The surface this binder covers, on a YkuD domain-containing protein from Chroococcaceae, is a group of strands and their neighboring loops, where nonpolar side chains lie among polar ones. All structures and binding outcomes here are computational estimates, and none has been measured.

Target sequence: MPSIEFYLQLPLNPRLSLIYGYLLIKRRPQDAGIKMLATSGTVGHQCAGSWTRKRRGPLPPSGAIGAHKYTVSTQRLWLPHVKGVEGSFYAIAPFSVQLGSVTRGDFGIHFDANVPGSAGCIVIPQQAHWDLFCQLMQEFRDAGIQQIPLAVYYST

Starting binder: MKRLTKEEVKEELRKLLNEKLAEIIEGNDPEGKRRRDALKKYGLDYSDVDKDDPDDLLRFFLRVVMALAMEGLGNQEEADKVFKKYKEIKKRER

Computed backbone of the complex, before any changes:
């Protein structure tokens, strides 16, 4: 069973530059996995608790979405009209989560081609990593796997 | 290429998206019930959409495409056709 984990350090105070973490992708639970540089959120909005900030903060961590569990579709979607994506996109479910009084959603994994960071999607800035990610998703889909569990972990 | 005013683009996009969404949601083909069940699973209700607003329609259509993909009911070729037509219509805006 393949899995994806996303790790990002969110300090107590925001930094003036974008903070990068990584995706860890395993084909099988016993594998060491493949690490890819990745990030979520925008400059100045990558700090403790910032995931409640609409269109600025990182993807909410797995512990913040209640009983929901994140999954990633292995189906590549082509979204040429979506600003910030303008290309291939892998959807993250659930499509909407409640964070106190704020609702956030429409998250996915895509390439970070333009302005570094994202409004909440997990983005991969390196072309070689993005190509490998797409290859892995296709491999999983060809094997009949439609959704992959995603766990999102933040540390200080 | 025939150029369109902003209002003509809006109308063309509205028609494109509402027509495709109706096919997906109201279809009586063998997979129709499974598509409707998938939309319910992900909390997607066409009655909640402003059918006169192309931006609201596009957001909803994207969520529908994602929900179907999650449940193995996706038709990538049909979704690609809609996104291509969307882009072609937008290019015609003055």

The binder is a 94-residue helical minibinder that meets the target mainly through its third and fourth helices. Each mutant is compared with the parent, the best design so far, and mutations are always in the binder.

What happens with serine in place of Arg63 and lysine in place of Glu71, both in the third helix? Result: Predicted affinity is far lower. Arg63 forms a salt bridge with the target's Asp106, while Glu71 only grazes the target. Losing that bridge may matter, but the mutant has no reliable modelled pose to inspect.

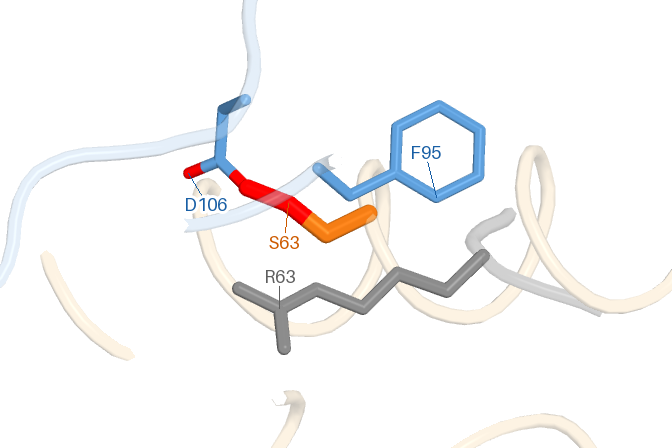
Serine in place of Arg63 near the target's Phe95 and Asp106, with the old side chain gray, the new one orange and target residues blue. Each close-up shows one of several predicted models, with close polar atoms joined by dashes; the text follows the consensus of the predictions, so the two can differ.

How about asparagine in place of Tyr42, serine in place of Glu71 and glutamine in place of Gly72? Result: Together they are expected to hurt greatly. Tyr42, in the second helix, rests on the target's Phe95, and the loop residue Gly72 makes a backbone hydrogen bond to the target's Gln146. The model cannot place this mutant convincingly, leaving the cause open.

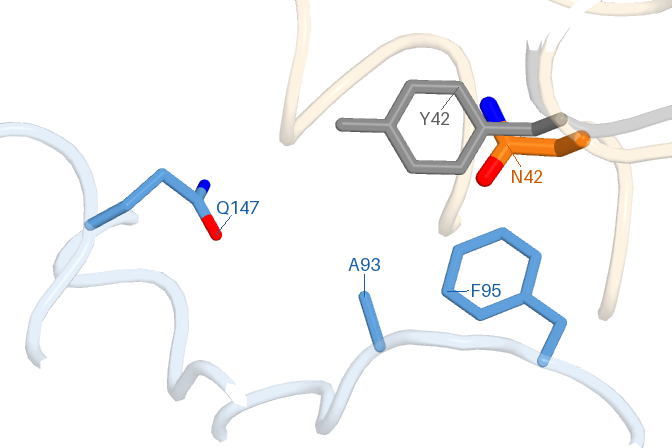
Asparagine in place of Tyr42, with the target's Ala93, Phe95 and Gln147.

Suppose we put valine in place of Tyr42, lysine in place of Arg63 and isoleucine in place of Met66? Result: This is a poorer predicted binder. All three still touch the target's Phe95, but lysine makes no salt bridge with Asp106, and isoleucine trades the target's Ala91 for Phe89. Keeping a positive charge does not guarantee keeping an ion pair.

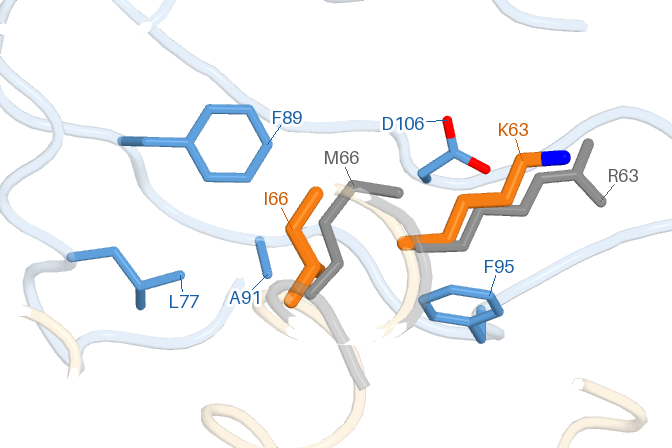
Isoleucine in place of Met66 and lysine in place of Arg63, old binder overlaid on the new pose, near the target's Phe89, Phe95 and Asp106.

What does valine in place of Ala67 do? Result: By the model, the mutant is much less likely to bind. Ala67 lies directly against the target's Phe95. No trustworthy pose emerges, but a branched side chain probably needs more room than this spot offers.

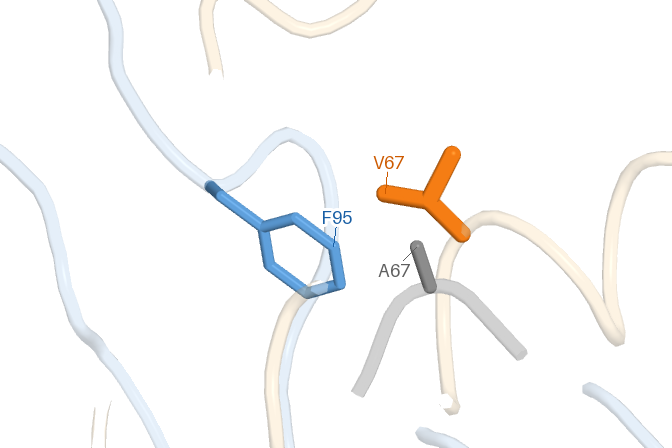
Valine in place of Ala67, beside the target's Phe95.

In the fourth helix, what of asparagine in place of Gln76 and tyrosine in place of Lys87? Result: Predicted affinity is higher, and this mutant becomes the parent. Glutamine hydrogen-bonds to the target's Gln75; the shorter asparagine instead meets its Leu77 and Trp78, bonding to the Trp78 backbone. Tyr87 contacts the target's Lys83, where lysine only brushed Pro80. Either mutation could be responsible.

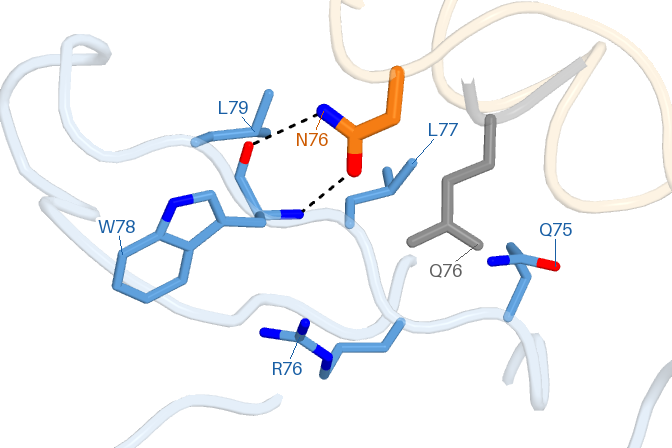
Asparagine in place of Gln76, with the target's Gln75, Leu77 and Trp78.

How does the binder fare with leucine in place of Met66 and phenylalanine in place of Met70? Result: The pair is predicted to be deleterious. Leucine keeps the target's Phe89, Ala91 and Phe95 as neighbors. Phenylalanine takes roughly methionine's site but loses the backbone hydrogen bond to the target's Gln147, and the binder's Tyr42 and Leu44 lose contacts too. The less flexible replacements may fit less well together.

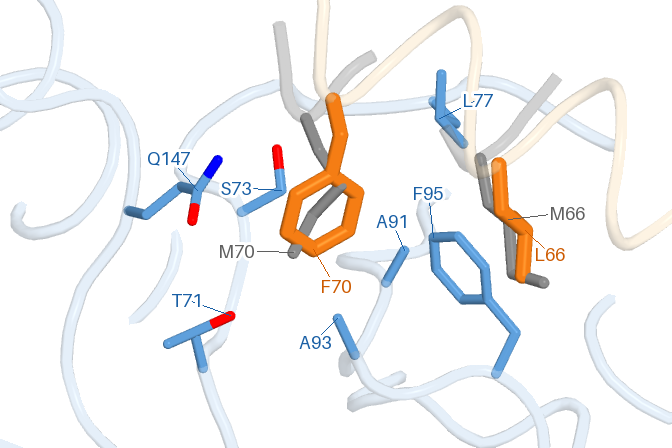
Leucine in place of Met66 and phenylalanine in place of Met70, near the target's Ala91, Phe95 and Gln147.

And glutamine in place of Arg63 with histidine in place of Val65? Result: These are expected to hurt. Glutamine reduces the salt bridge with the target's Asp106 to a neutral hydrogen bond and leaves Phe95. Histidine, like valine, touches the target's Leu77, but is plausibly too polar a partner for it.

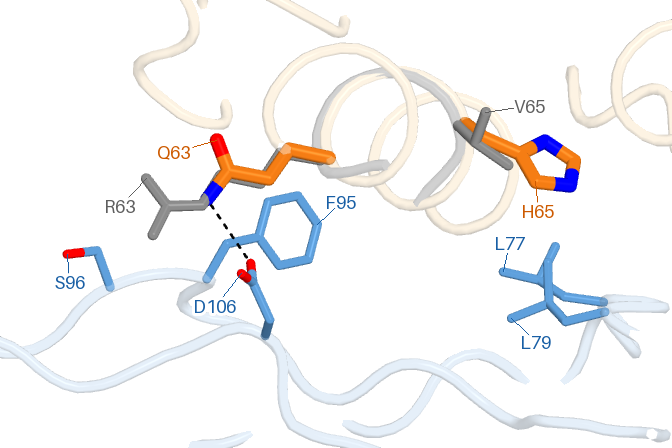
Glutamine in place of Arg63 and histidine in place of Val65, with the target's Leu77, Phe95 and Asp106.

What about tyrosine in place of Met70, alone? Result: The mutant is a far poorer predicted binder. Tyrosine gains hydrogen bonds to the backbone of the target's Thr71, Ser73, Ala91 and Ala93, but the bond to Gln147 goes, as do contacts from the binder's Tyr42 and Leu44. Accommodating the hydroxyl may cost more than its bonds repay.

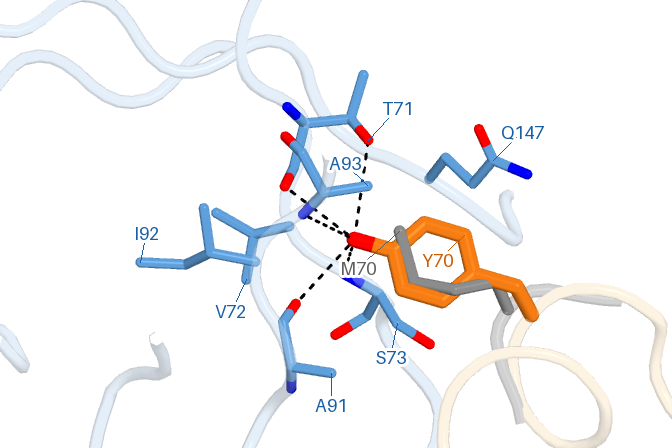
Tyrosine in place of Met70, among the target's Thr71, Ser73, Ala91 and Ala93.

What follows from asparagine in place of Met70 and tyrosine in place of Asp80? Result: Predicted affinity is much lower. Asparagine hydrogen-bonds to the target's Ser73 and Gln147 but gives up methionine's packing against Thr71, Ala93 and Phe95. Tyrosine reaches the target's Trp78 while dropping aspartate's hydrogen bonds to His81. Both losses could contribute.

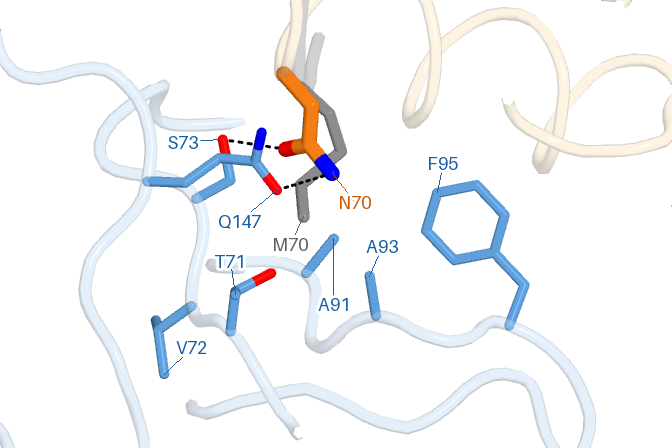
Asparagine in place of Met70, near the target's Ser73, Phe95 and Gln147.

Does glutamate in place of Asp80 make a difference? Result: It is predicted to be about neutral. The longer acid leaves the target's Leu79, Pro80 and His81 for Trp78, so the His81 hydrogen bonds appear dispensable here. The parent stays.

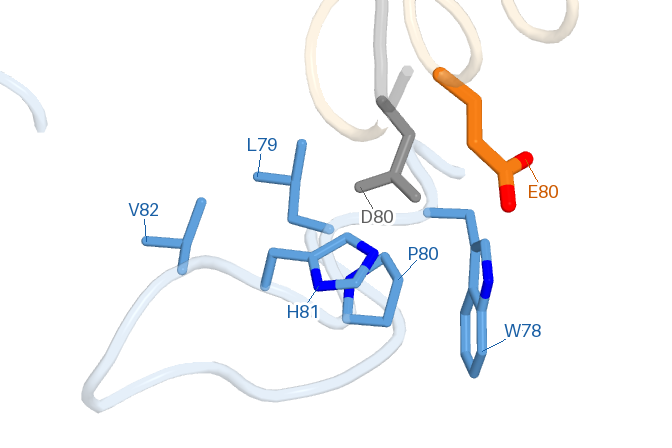
Glutamate in place of Asp80, with the target's Trp78, Pro80 and His81.

How about phenylalanine in place of Met70 with aspartate in place of Glu71? Result: Predicted affinity is essentially unchanged, and the parent stays. The ring adds contacts with the target's Val72, Ala91 and Ile92, while both positions lose hydrogen bonds to Gln147. Broader nonpolar packing may offset those losses.

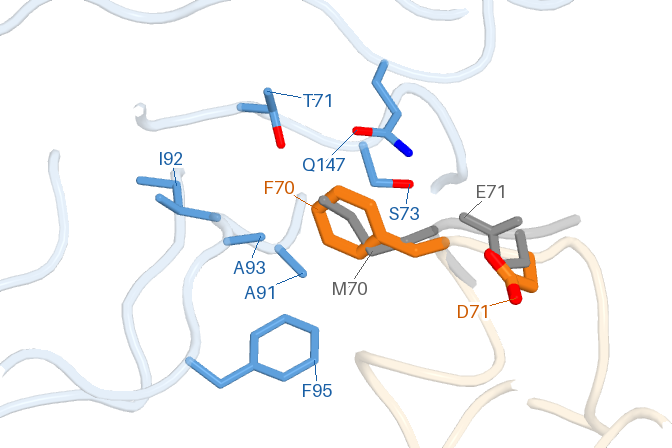
Phenylalanine in place of Met70 and aspartate in place of Glu71, near the target's Ile92, Phe95 and Gln147.

What if we put isoleucine in place of both Asn76 and Asp80? Result: The model makes this mutant less likely to bind. Ile76 touches only the target's Gln75, and Ile80 only its Trp78, with neither hydrogen-bonding. Since glutamate at 80 shed similar contacts harmlessly, suspicion falls on losing Asn76, though losing the charge at 80 may also count.

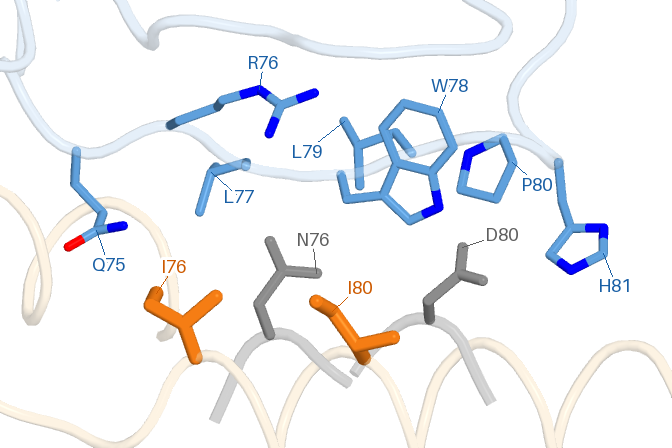
Isoleucine in place of Asn76 and Asp80, along the target's Gln75 to His81.

What does phenylalanine in place of Glu71 do? Result: It is expected to help, and joins the parent. A hydrogen bond to the target's Gln147 gives way to a backbone bond to Gln146, while the binder's Ala69 gains one to the target's Ser73. The ring itself shows no steady packing, so the benefit may come from how the helix end settles.

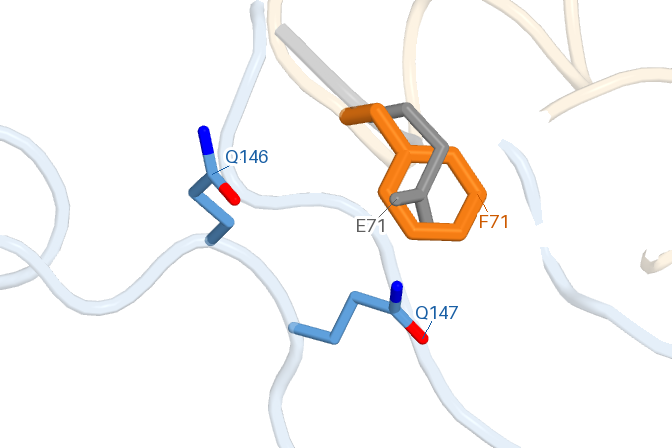
Phenylalanine in place of Glu71, beside the target's Gln146 and Gln147.

How do lysine in place of Glu31, phenylalanine in place of Leu62 and alanine in place of Gly74 fare together? Result: They give a better predicted binder, and all are kept. None of the old residues contacts the target steadily in the parent, nor does Lys31. Phe62, however, reaches the target's Phe89 and Asp106, and the binder's Leu73 and Ala74 form backbone bonds to Gln75. Added aromatic packing and a firmer loop are both plausible reasons.

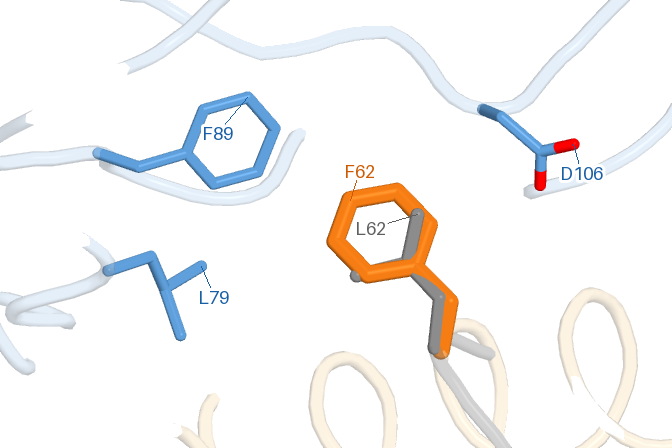
Phenylalanine in place of Leu62, with the target's Leu79, Phe89 and Asp106.

What about glutamate in place of Asp80, now with arginine in place of Lys84? Result: The combination is predicted to be beneficial and is carried forward. This time glutamate reaches the target's Trp78 while retaining Pro80 and a hydrogen bond to His81. Arginine, like lysine, lies against His81, and the binder's Tyr87 joins it. The wider coverage may explain the gain.

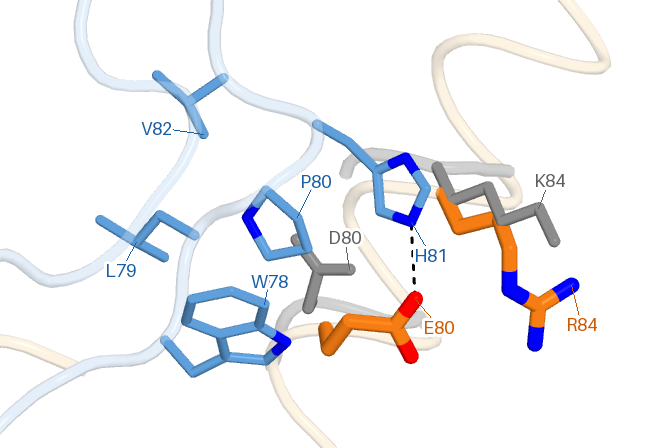
Glutamate in place of Asp80 and arginine in place of Lys84, near the target's Trp78, Pro80 and His81.

And alanine in place of both Lys20 and Glu78, with lysine in place of Arg84? Result: Predicted affinity hardly moves, so the parent stands. Positions 20 and 78 make no steady target contact before or after. Lysine still meets the target's His81, suggesting that either basic residue serves, although the binder's Glu80 loses touch with Trp78.

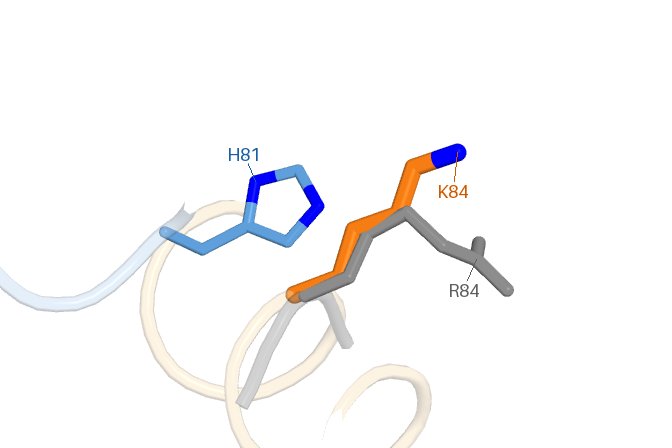
Lysine in place of Arg84, beside the target's His81.

The best design overall is that parent, a far better predicted binder than the start, with a confidently modelled interface. It carries the new residues Lys31, Phe62, Phe71, Ala74, Asn76, Glu80, Arg84 and Tyr87.

Final binder: MKRLTKEEVKEELRKLLNEKLAEIIEGNDPKGKRRRDALKKYGLDYSDVDKDDPDDLLRFFFRVVMALAMFGLANNEEAEKVFRKYYEIKKRER

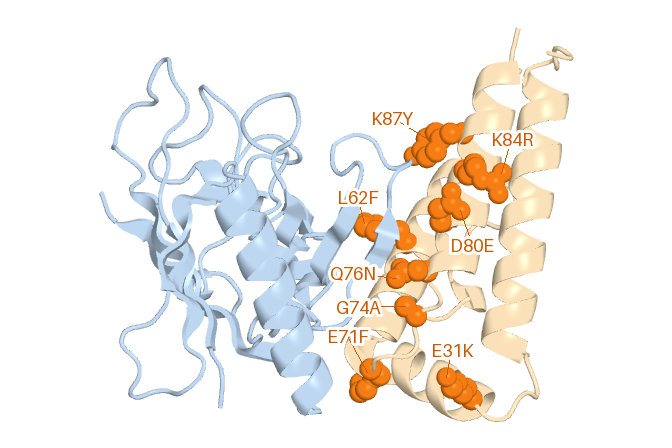
The final complex, target pale blue and binder pale orange, with side chains that differ from the start as orange spheres.

What, then, does this target want? The predictions favor a largely nonpolar center over its Phe89, Ala91, Ala93 and Phe95, supplied by the binder's Tyr42, Phe62, Met66, a small Ala67 and Met70, where phenylalanine can be tolerated. Beside that center, they favor arginine at 63 for the target's Asp106, valine at 65 for its Leu77, and phenylalanine at 71. Along the target's Gln75 to His81, they favor backbone bonds from the binder's loop, asparagine at 76, an acid at 80 and a basic residue at 84. Many of these preferences rest on combined mutations. The clearest things to avoid are extra bulk at 67 and a polar group at 70, even one that adds hydrogen bonds; every mutant that gives up Arg63 is also a poorer predicted binder.